The target is an ABM domain-containing protein from Rhodospirillales.

Target sequence: MQTTTPTGTLAFTVTWEAKPGEVPALTEIVRRFLPLARQESGTQLLTVQQDAADPGKFLFYEIFDDEAAFAAHQEMPHFRELILEQALPRLLKRERTRYTPL

Starting antibody Fv, numbered sequentially along each chain: VH: EVQLVESGGGLVQPGGSLRLSCSASGFTFSDNTMHWVRQVPGKGLVWISFTFDFLDDTAYADSVRGRFIISRDNAKNTLYLEMNNLRGEDTAVYYCARITWASADWGQGTLVTVSS VL: DIQLTQSPDSLAVSLGERATINCKSSQSLYNEDVDDNFLNWYQQRPGQPPRLLIHWASRRASGVPDRFSGSGFGTDFTLTITSLQAEDVAIYYCQQFKGLKRTFGQGTKLEIK

The two are predicted to dock like this:
Amino acid sequence: MQTTTPTGTLAFTVTWEAKPGEVPALTEIVRRFLPLARQESGTQLLTVQQDAADPGKFLFYEIFDDEAAFAAHQEMPHFRELILEQALPRLLKRERTRYTPL
Amino acid sequence: EVQLVESGGGLVQPGGSLRLSCSASGFTFSDNTMHWVRQVPGKGLVWISFTFDFLDDTAYADSVRGRFIISRDNAKNTLYLEMNNLRGEDTAVYYCARITWASADWGQGTLVTVSS
Amino acid sequence: DIQLTQSPDSLAVSLGERATINCKSSQSLYNEDVDDNFLNWYQQRPGQPPRLLIHWASRRASGVPDRFSGSGFGTDFTLTITSLQAEDVAIYYCQQFKGLKRTFGQGTKLEIK
């Protein structure tokens, strides 16, 4: 089977560090968010892992079709409600890093 | 159209209790964080409590913590505020509100007067 | 908690003139993912509930006249009312929605003079 690197594809990691006591709430937020985000037509991949030694550290790996798909993702009600309104105030640290898919 | 209607205000003696209700319509009540905000006559707006049912999350301003209890009944689309051990400084108009990334909606308010 | 401080506490402005109200936040209200600020402005006329004027620092709410505008970034925000009308006599509040608690500025009373 032959594959090629998609042109215009966006890849990101996002890391979270939870405030004390917020891991249960953040875990519930992620569990609700993931199926909604994965149904967006422009989402190719969205996975989330907790650090094996520290469940307060989350790693997201995300792939979107293009810039327009990523912009649309940030406009979704579930992104604004669950990530911006609910998750962000429960975090000590959040960092997004862009990557070039190979 | 979003509508929020508060009720249950009135005159109560210090140390007494009162329960406020807020009837909600025009949005999916169970999906939304709901707030109580109060305003002492002639003074500014002060946030006092929220509840978010999905996470079973509640919070209170320090001035009411331990005395006020926010709750909701999603089947009735109704938000509640149980106010106990009331003090003179709790005299205010109480508003329920939905303040989100998309909109801010307020009820008309209900007056609570705490007086000997 | 995020604290908001308005200035001035009150002002009097002649009909048809410009009023400027400032709001300062104890923490940045900016979010780079959406490139926007978590700040609202309200108008409250005597005996009425608050009315949303400006959402996201600069977006006029539905039905709000063009003479109302909001600006600012991070910790410093401004509500501007041009061509002041008699109906604009009210108390104006800024309010943040970055934190889960929806805190308010102390209010600014606007009068016609």
């Amino acid at each position: 089977m032959q594959t090629t690197t998609p042109t215009g594809t966006l890849a990101f990691t996002v890391t979270w560090e939870a405030k004390p006591g917020e891991v249960p709430a953040l875990t519930e937020i992620v569990r609700r968010f993931l199926p909604l985000a994965r149904q967006e037509s422009g989402t190719q991949l969205l996975t989330v892992q907790q650090d094996a030694a520290d469940p307060g550290k989350f790693l997201f790996y995300e792939i979107f079709d293009d810039e327009a798909a990523f912009a649309a993702h940030q406009e979704m009600p579930h992104f604004r409600e669950l990530i911006l309104e609910q998750a962000l105030p429960r975090l000590l640290k959040r960092e997004r890093t862009r990557y070039t898919p190979l | 159209e979003v509508q929020l209607v508060e009720s249950g205000g009135g005159l109560v003696q210090p140390g007494g209790s009162l329960r406020l209700s807020c009837s909600a319509s025009g949005f999916t009540f169970s999906d939304n964080t709901m707030h109580w905000v109060r305003q002492v006559p002639g003074k500014g707006l002060v946030w006092i409590s929220f509840t978010f049912d999905f996470l079973d999350d509640t919070a209170y301003a320090d001035s009411v913590r331990g005395r006020f209890i926010i709750s909701r009944d999603n089947a009735k689309n109704t938000l509640y505020l149980e106010m106990n051990n009331l003090r003179g400084e709790d005299t205010a108009v109480y508003y329920c509100a939905r303040i989100t990334w998309a909109s801010a909606d307020w009820g008309q308010g209900t007056l609570v007067t705490v007086s000997s | 908690d995020i604290q908001l401080t308005q200035s001035p506490d009150s002002l009097a402005v002649s009909l048809g003139e410009r009023a400027t109200i400032n709001c300062k936040s104890s923490q940045s209200l900016y979010n780079e993912d959406v490139d926007d600020n978590f700040l609202n402005w309200y108008q409250q006329r005597p005996g009425q509930p608050p009315r949303l004027l400006i959402h996201w620092a600069s977006r006029r709410a539905s039905g709000v006249p063009d003479r109302f505008s909001g600006s600012g970034f991070g910790t410093d925000f401004t509500l501007t009312i041009t061509s002041l009308q008699a109906e604009d006599v009210a108390i104006y509040y800024c309010q943040q929605f970055k934190g889960l608690k929806r805190t308010f500025g102390q209010g600014t009373k606007l009068e016609i003079k």

Nothing here rests on binding measurements: every structure and outcome is a prediction.

## Heavy-chain 54, light-chain 100

Problem: How do heavy-chain F54Y and light-chain L100F affect the starting design, our first template?

Solution: They bring a large predicted loss. In the template, Phe54 rests against the target's Glu28 and Arg32, and Leu100 against its Gln86 and Pro89. The mutant cannot be placed reliably, so crowding by either larger side chain is only a guess.

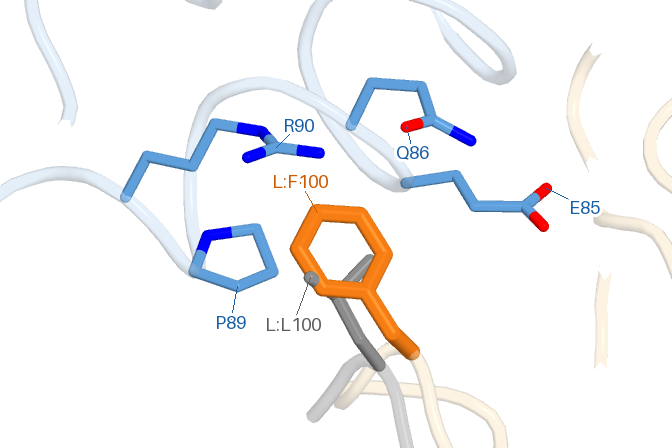
Light-chain L100F near Gln86, Pro89 and Arg90, with the old side chain gray, the new one orange and target residues blue. Each close-up shows one of several predicted models, with close polar atoms joined by dashes; the text goes by what most predictions agree on, which may be fewer bonds.

## Heavy-chain 54, light-chain 33

Problem: What happens with heavy-chain F54P and light-chain D33G?

Solution: The mutant comes out far behind in the prediction, without a dependable binding mode. The template's Asp33 forms salt bridges with target Arg94 and Arg96 and a backbone hydrogen bond to Gln74. Glycine cannot supply that charge, while proline removes the aromatic ring at 54. Either could be responsible.

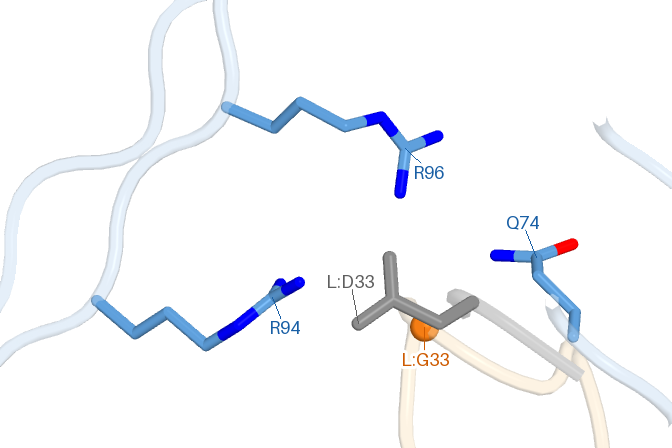
Light-chain D33G, overlaid on the template's pose, with target Gln74, Arg94 and Arg96.

## Heavy-chain 54, light-chain 31 and 34

Problem: How does heavy-chain F54D fare with light-chain N31Y/V34E?

Solution: The combination is computed to be strongly unfavorable, and its placement is uncertain. Originally, Val34 leans on target Leu84, while Asn31 grazes Leu84 and Leu88. A carboxylate may suit that greasy patch poorly, and Asp54 could repel target Glu28.

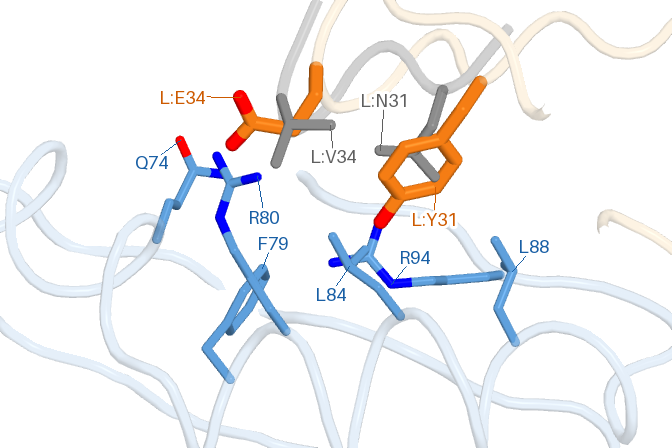
Light-chain N31Y/V34E on the template's pose, near target Phe79, Leu84 and Leu88.

## Heavy-chain 54 and 55, light-chain 34

Problem: What follows from heavy-chain F54Y/L55W and light-chain V34L?

Solution: The result is a steep predicted loss, with no trustworthy complex. The template's Leu55 sits against target Ala25 and Ile29, where tryptophan may be too bulky. All three replacements add size, however, and Tyr54 is shared with the first mutant, so the cause stays open.

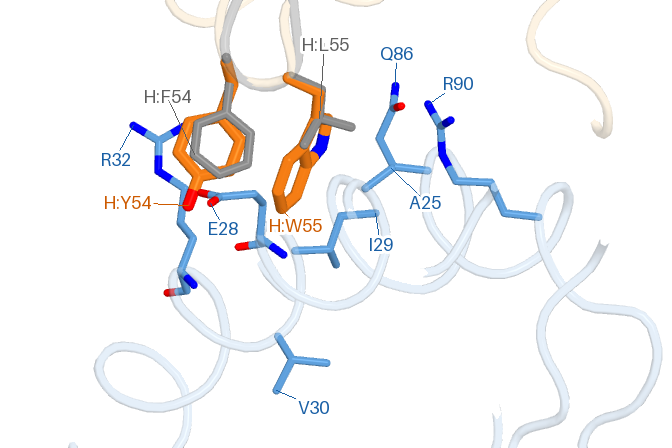
Heavy-chain F54Y/L55W on the template's pose, beside target Ala25, Glu28, Ile29 and Arg32.

## Heavy-chain 31 and 55

Problem: What does heavy-chain D31E/L55D do?

Solution: It comes out about level in the prediction, but in a different pose. Position 31 trades a faint contact with target Arg32 for faint ones with Leu88 and Arg94. Asp55 finds no lasting partner in place of Leu55's hydrophobic contacts. The tie therefore says little about whether the original site accepts a charge. The template stays.

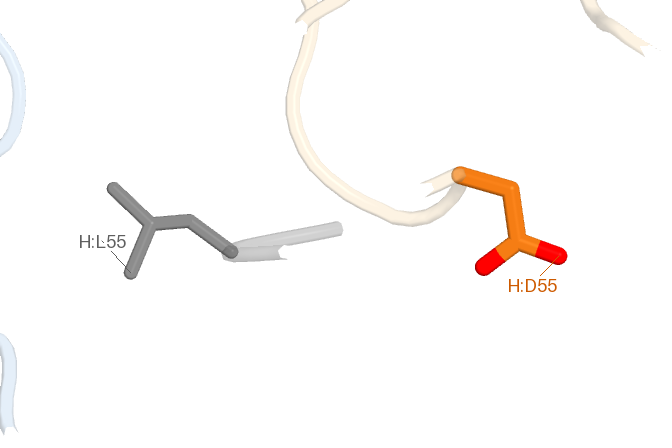
Heavy-chain L55D, with the old binder overlaid on the new pose and no target residue close enough to draw.

## Heavy-chain 33, light-chain 38

Problem: What is the effect of heavy-chain T33I with light-chain F38N?

Solution: The mutant is far inferior by the score and has no convincing pose. Isoleucine lacks the hydroxyl with which Thr33 can hydrogen-bond to target Gln86, and asparagine lacks the ring that Phe38 sets against target Leu84. Both plausibly mismatch their partners.

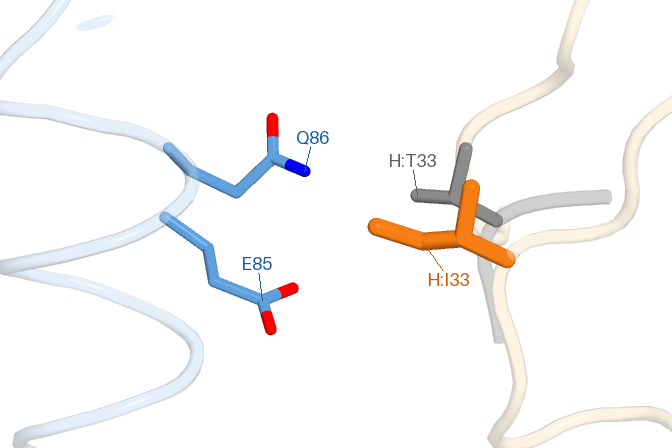
Heavy-chain T33I on the template's pose, with target Glu85 and Gln86.

## Heavy-chain 57, light-chain 34

Problem: How do heavy-chain D57W and light-chain V34E compare with the template?

Solution: They are computed to be roughly neutral, with the antibody bound differently. Position 57 exchanges a salt bridge to target Arg90 for contact with Phe70, and position 34 moves from target Leu84 to Pro77. The new arrangement offers no clear advantage and is not kept.

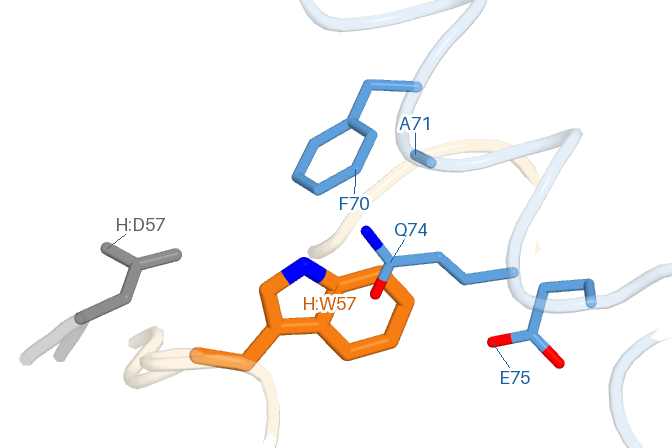
Heavy-chain D57W near target Phe70 and Gln74, with the old binder overlaid on the new pose.

## Heavy-chain 101 and 102

Problem: What comes of heavy-chain W101Y/A102N in CDR-H3?

Solution: It gives a predicted gain and becomes the template. Trp101 lay against target Arg80 and Glu85, with a backbone hydrogen bond to Glu85. Tyr101 covers Pro77, Arg80 and Glu81, and the bond shifts to Glu81. Position 102 has no lasting target contact before or after.

Elsewhere, heavy-chain Phe52 reaches target Ile29, heavy-chain Asp53 pairs with Arg32, and light-chain Leu100 meets Arg90, while light-chain Arg102 loses its salt bridge to Glu85. The interface seems to settle differently, though neither replacement can take sole credit.

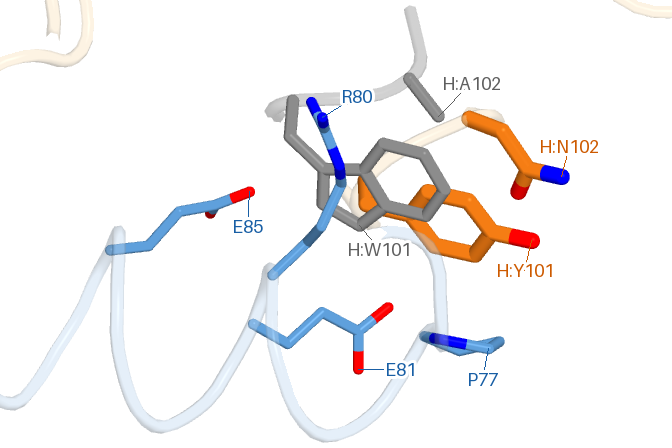
Heavy-chain W101Y/A102N with target Pro77, Arg80, Glu81 and Glu85.

## Heavy-chain 101, light-chain 100

Problem: What about heavy-chain Y101N and light-chain L100Y?

Solution: The pair falls far behind in the prediction, leaving the pose unresolved. Asparagine is probably too small to cover target Pro77, Arg80 and Glu81 as Tyr101 does. Tyrosine may also fit poorly where Leu100 meets target Pro89 and Arg90, echoing the earlier mutant with a ring there.

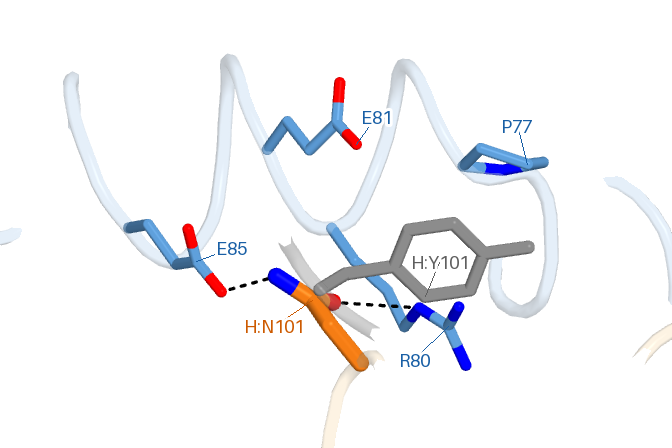
Heavy-chain Y101N beside target Pro77, Arg80 and Glu81.

## Heavy-chain 31, 32 and 55

Problem: How does heavy-chain D31S/N32Y/L55I perform?

Solution: It is computed to be highly unfavorable, with no reliable placement. In the template, Asp31 only brushes target Arg32, Asn32 has no consistent partner, and Leu55 touches target Ala25 and Glu28. These modest contacts do not explain so large a drop.

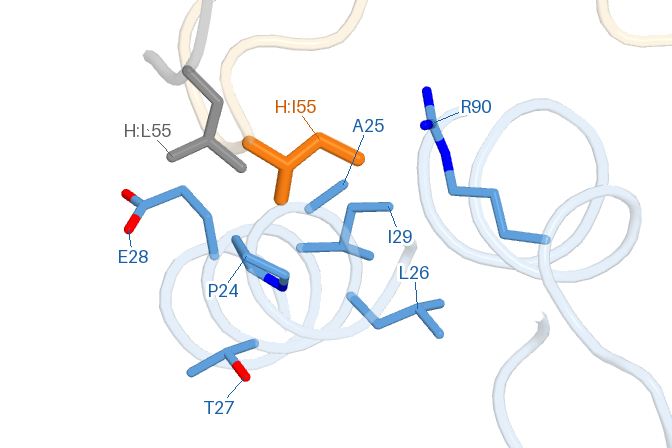
Heavy-chain L55I on the template's pose, near target Ala25, Glu28 and Ile29.

## Light-chain 33 and 56

Problem: What results from light-chain D33I/W56Y?

Solution: A large predicted loss follows, and the binding mode is uncertain. Isoleucine cannot reproduce Asp33's salt bridges to target Arg94 and Arg96, and tyrosine offers less surface than Trp56 to target Arg80 and Leu84. Both mutants lacking Asp33 fare badly, suggesting that its charge matters, although each carries another replacement.

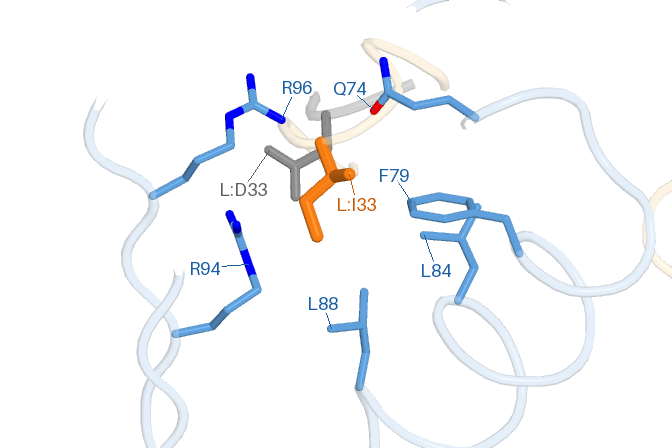
Light-chain D33I with target Gln74, Arg94 and Arg96.

## Heavy-chain 55 and 56

Problem: What does heavy-chain L55I/D56N change?

Solution: This mutant is far superior by the score and is the next template. Ile55 keeps leucine's contacts with target Ala25 and Glu28, position 56 still has no steady partner, and heavy-chain Asp53 loses its salt bridge to Arg32. The contacts leave the gain unexplained, though removing a negative charge from a loop near target Glu28 might help. Ile55 alone seems unlikely to account for the earlier D31S/N32Y/L55I loss.

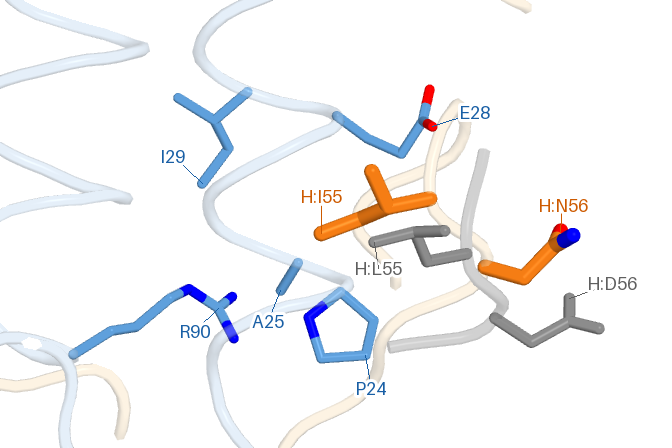
Heavy-chain L55I/D56N near target Ala25, Glu28 and Ile29.

## Heavy-chain 53 and 58, light-chain 99

Problem: How do heavy-chain D53N/T58S and light-chain G99D fare together?

Solution: They come out ahead in the prediction and are carried forward. Positions 53 and 58 make no persistent target contact in either design, and Asp99 skims target Pro89 as glycine did. Heavy-chain Phe50 newly meets target Gln86, so the benefit may be indirect, perhaps through a small adjustment of CDR-H2.

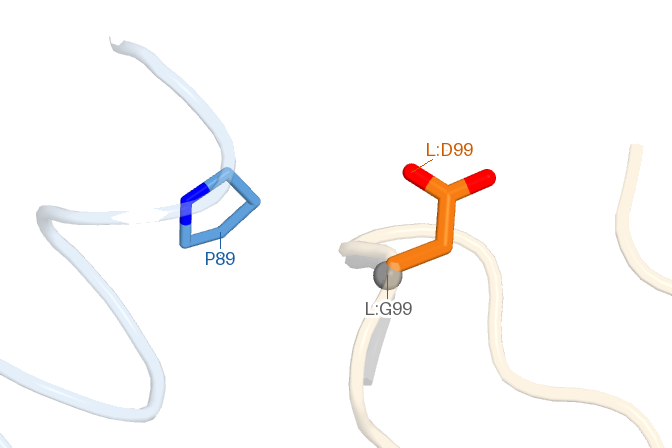
Light-chain G99D beside target Pro89.

## Heavy-chain 31, 55 and 101

Problem: What is the outcome of heavy-chain D31E/I55L/Y101W?

Solution: It is about even by the score, so the template stands. Leu55 and Trp101 reproduce the contacts of isoleucine and tyrosine. Glu31 drops the salt bridge that Asp31 now makes with target Arg32, heavy-chain Phe50 leaves Gln86, and heavy-chain Phe52 leaves Ile29 and Leu82. The tie suggests that the earlier gains do not depend strictly on Ile55 or Tyr101.

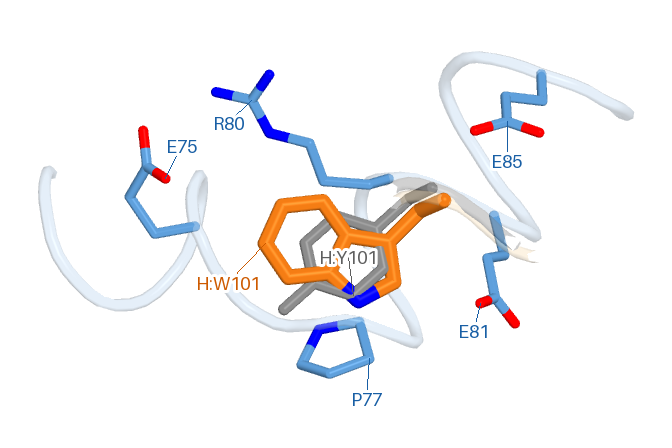
Heavy-chain Y101W with target Pro77, Arg80 and Glu81.

## Heavy-chain 50 and 54, light-chain 36

Problem: What do heavy-chain F50W/F54S and light-chain D36F produce?

Solution: They produce a large predicted loss. Trp50 only grazes target Gln86 and Arg90, where Phe50 sat against Gln86, and Ser54 gives up Phe54's contact with Arg32. Phe36 meets target Leu84 but forfeits Asp36's salt bridge to Arg80.

Heavy-chain Tyr101 also loses hold of target Glu81, and light-chain Asp33 loses its hydrogen bond to Gln74. Light-chain Val34 gains contact with Leu88, but the added hydrophobic contacts apparently cannot compensate.

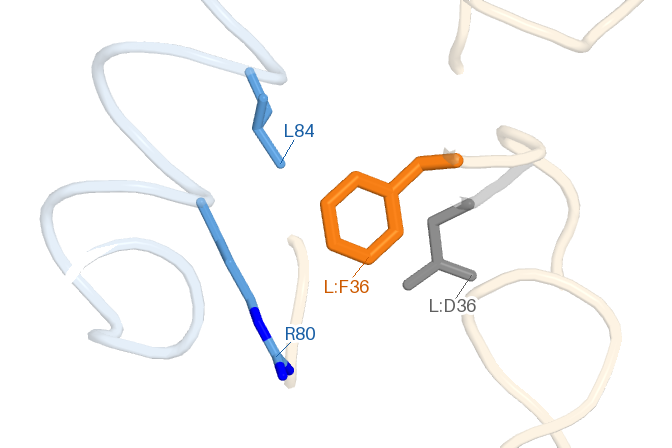
Light-chain D36F with target Arg80 and Leu84.

## What the predictions favor

The best design carries heavy-chain D53N/L55I/D56N/T58S/W101Y/A102N and light-chain G99D. It is far superior to the start by the score, with a confidently modelled interface.

Final sequence: VH: EVQLVESGGGLVQPGGSLRLSCSASGFTFSDNTMHWVRQVPGKGLVWISFTFNFINDSAYADSVRGRFIISRDNAKNTLYLEMNNLRGEDTAVYYCARITYNSADWGQGTLVTVSS VL: DIQLTQSPDSLAVSLGERATINCKSSQSLYNEDVDDNFLNWYQQRPGQPPRLLIHWASRRASGVPDRFSGSGFGTDFTLTITSLQAEDVAIYYCQQFKDLKRTFGQGTKLEIK

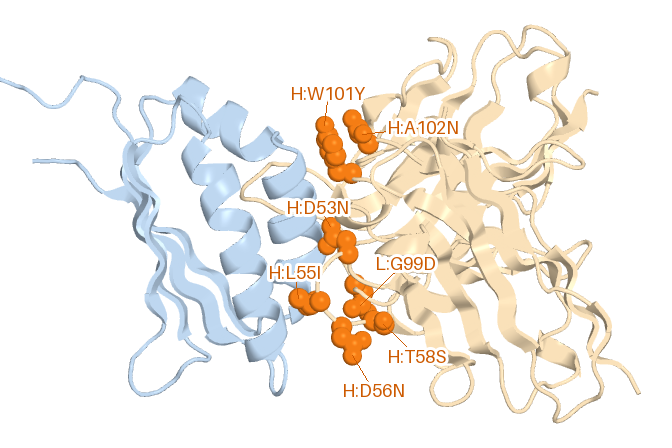
The final complex, with the target pale blue, the binder pale orange and side chains that differ from the start as orange spheres.

The predictions favor acidic partners for the target's arginines: light-chain Asp33 for Arg94 and Arg96, light-chain Asp36 for Arg80, and heavy-chain Asp57 for Arg90. Heavy-chain Asp31 pairs with Arg32 but appears less critical.

They also favor hydrophobic cover along the target's helices. On the heavy chain, that means phenylalanines at 50 and 52 against Gln86 and at 54 against Arg32, isoleucine or leucine at 55 against Ala25 and Glu28, and tyrosine or tryptophan at 101 over Pro77, Arg80 and Glu81. Light-chain Val34, Phe38 and Trp56 surround target Leu84, while light-chain Leu100 meets Pro89 and Arg90. Neutral asparagines at heavy-chain 53 and 56 accompany predicted gains.

Replacements to avoid are any that remove heavy-chain Phe54 or light-chain Asp33, shrink heavy-chain 101 to a small polar residue, or put a ring at light-chain 100. Every such mutant falls far behind in the prediction, though always alongside other replacements.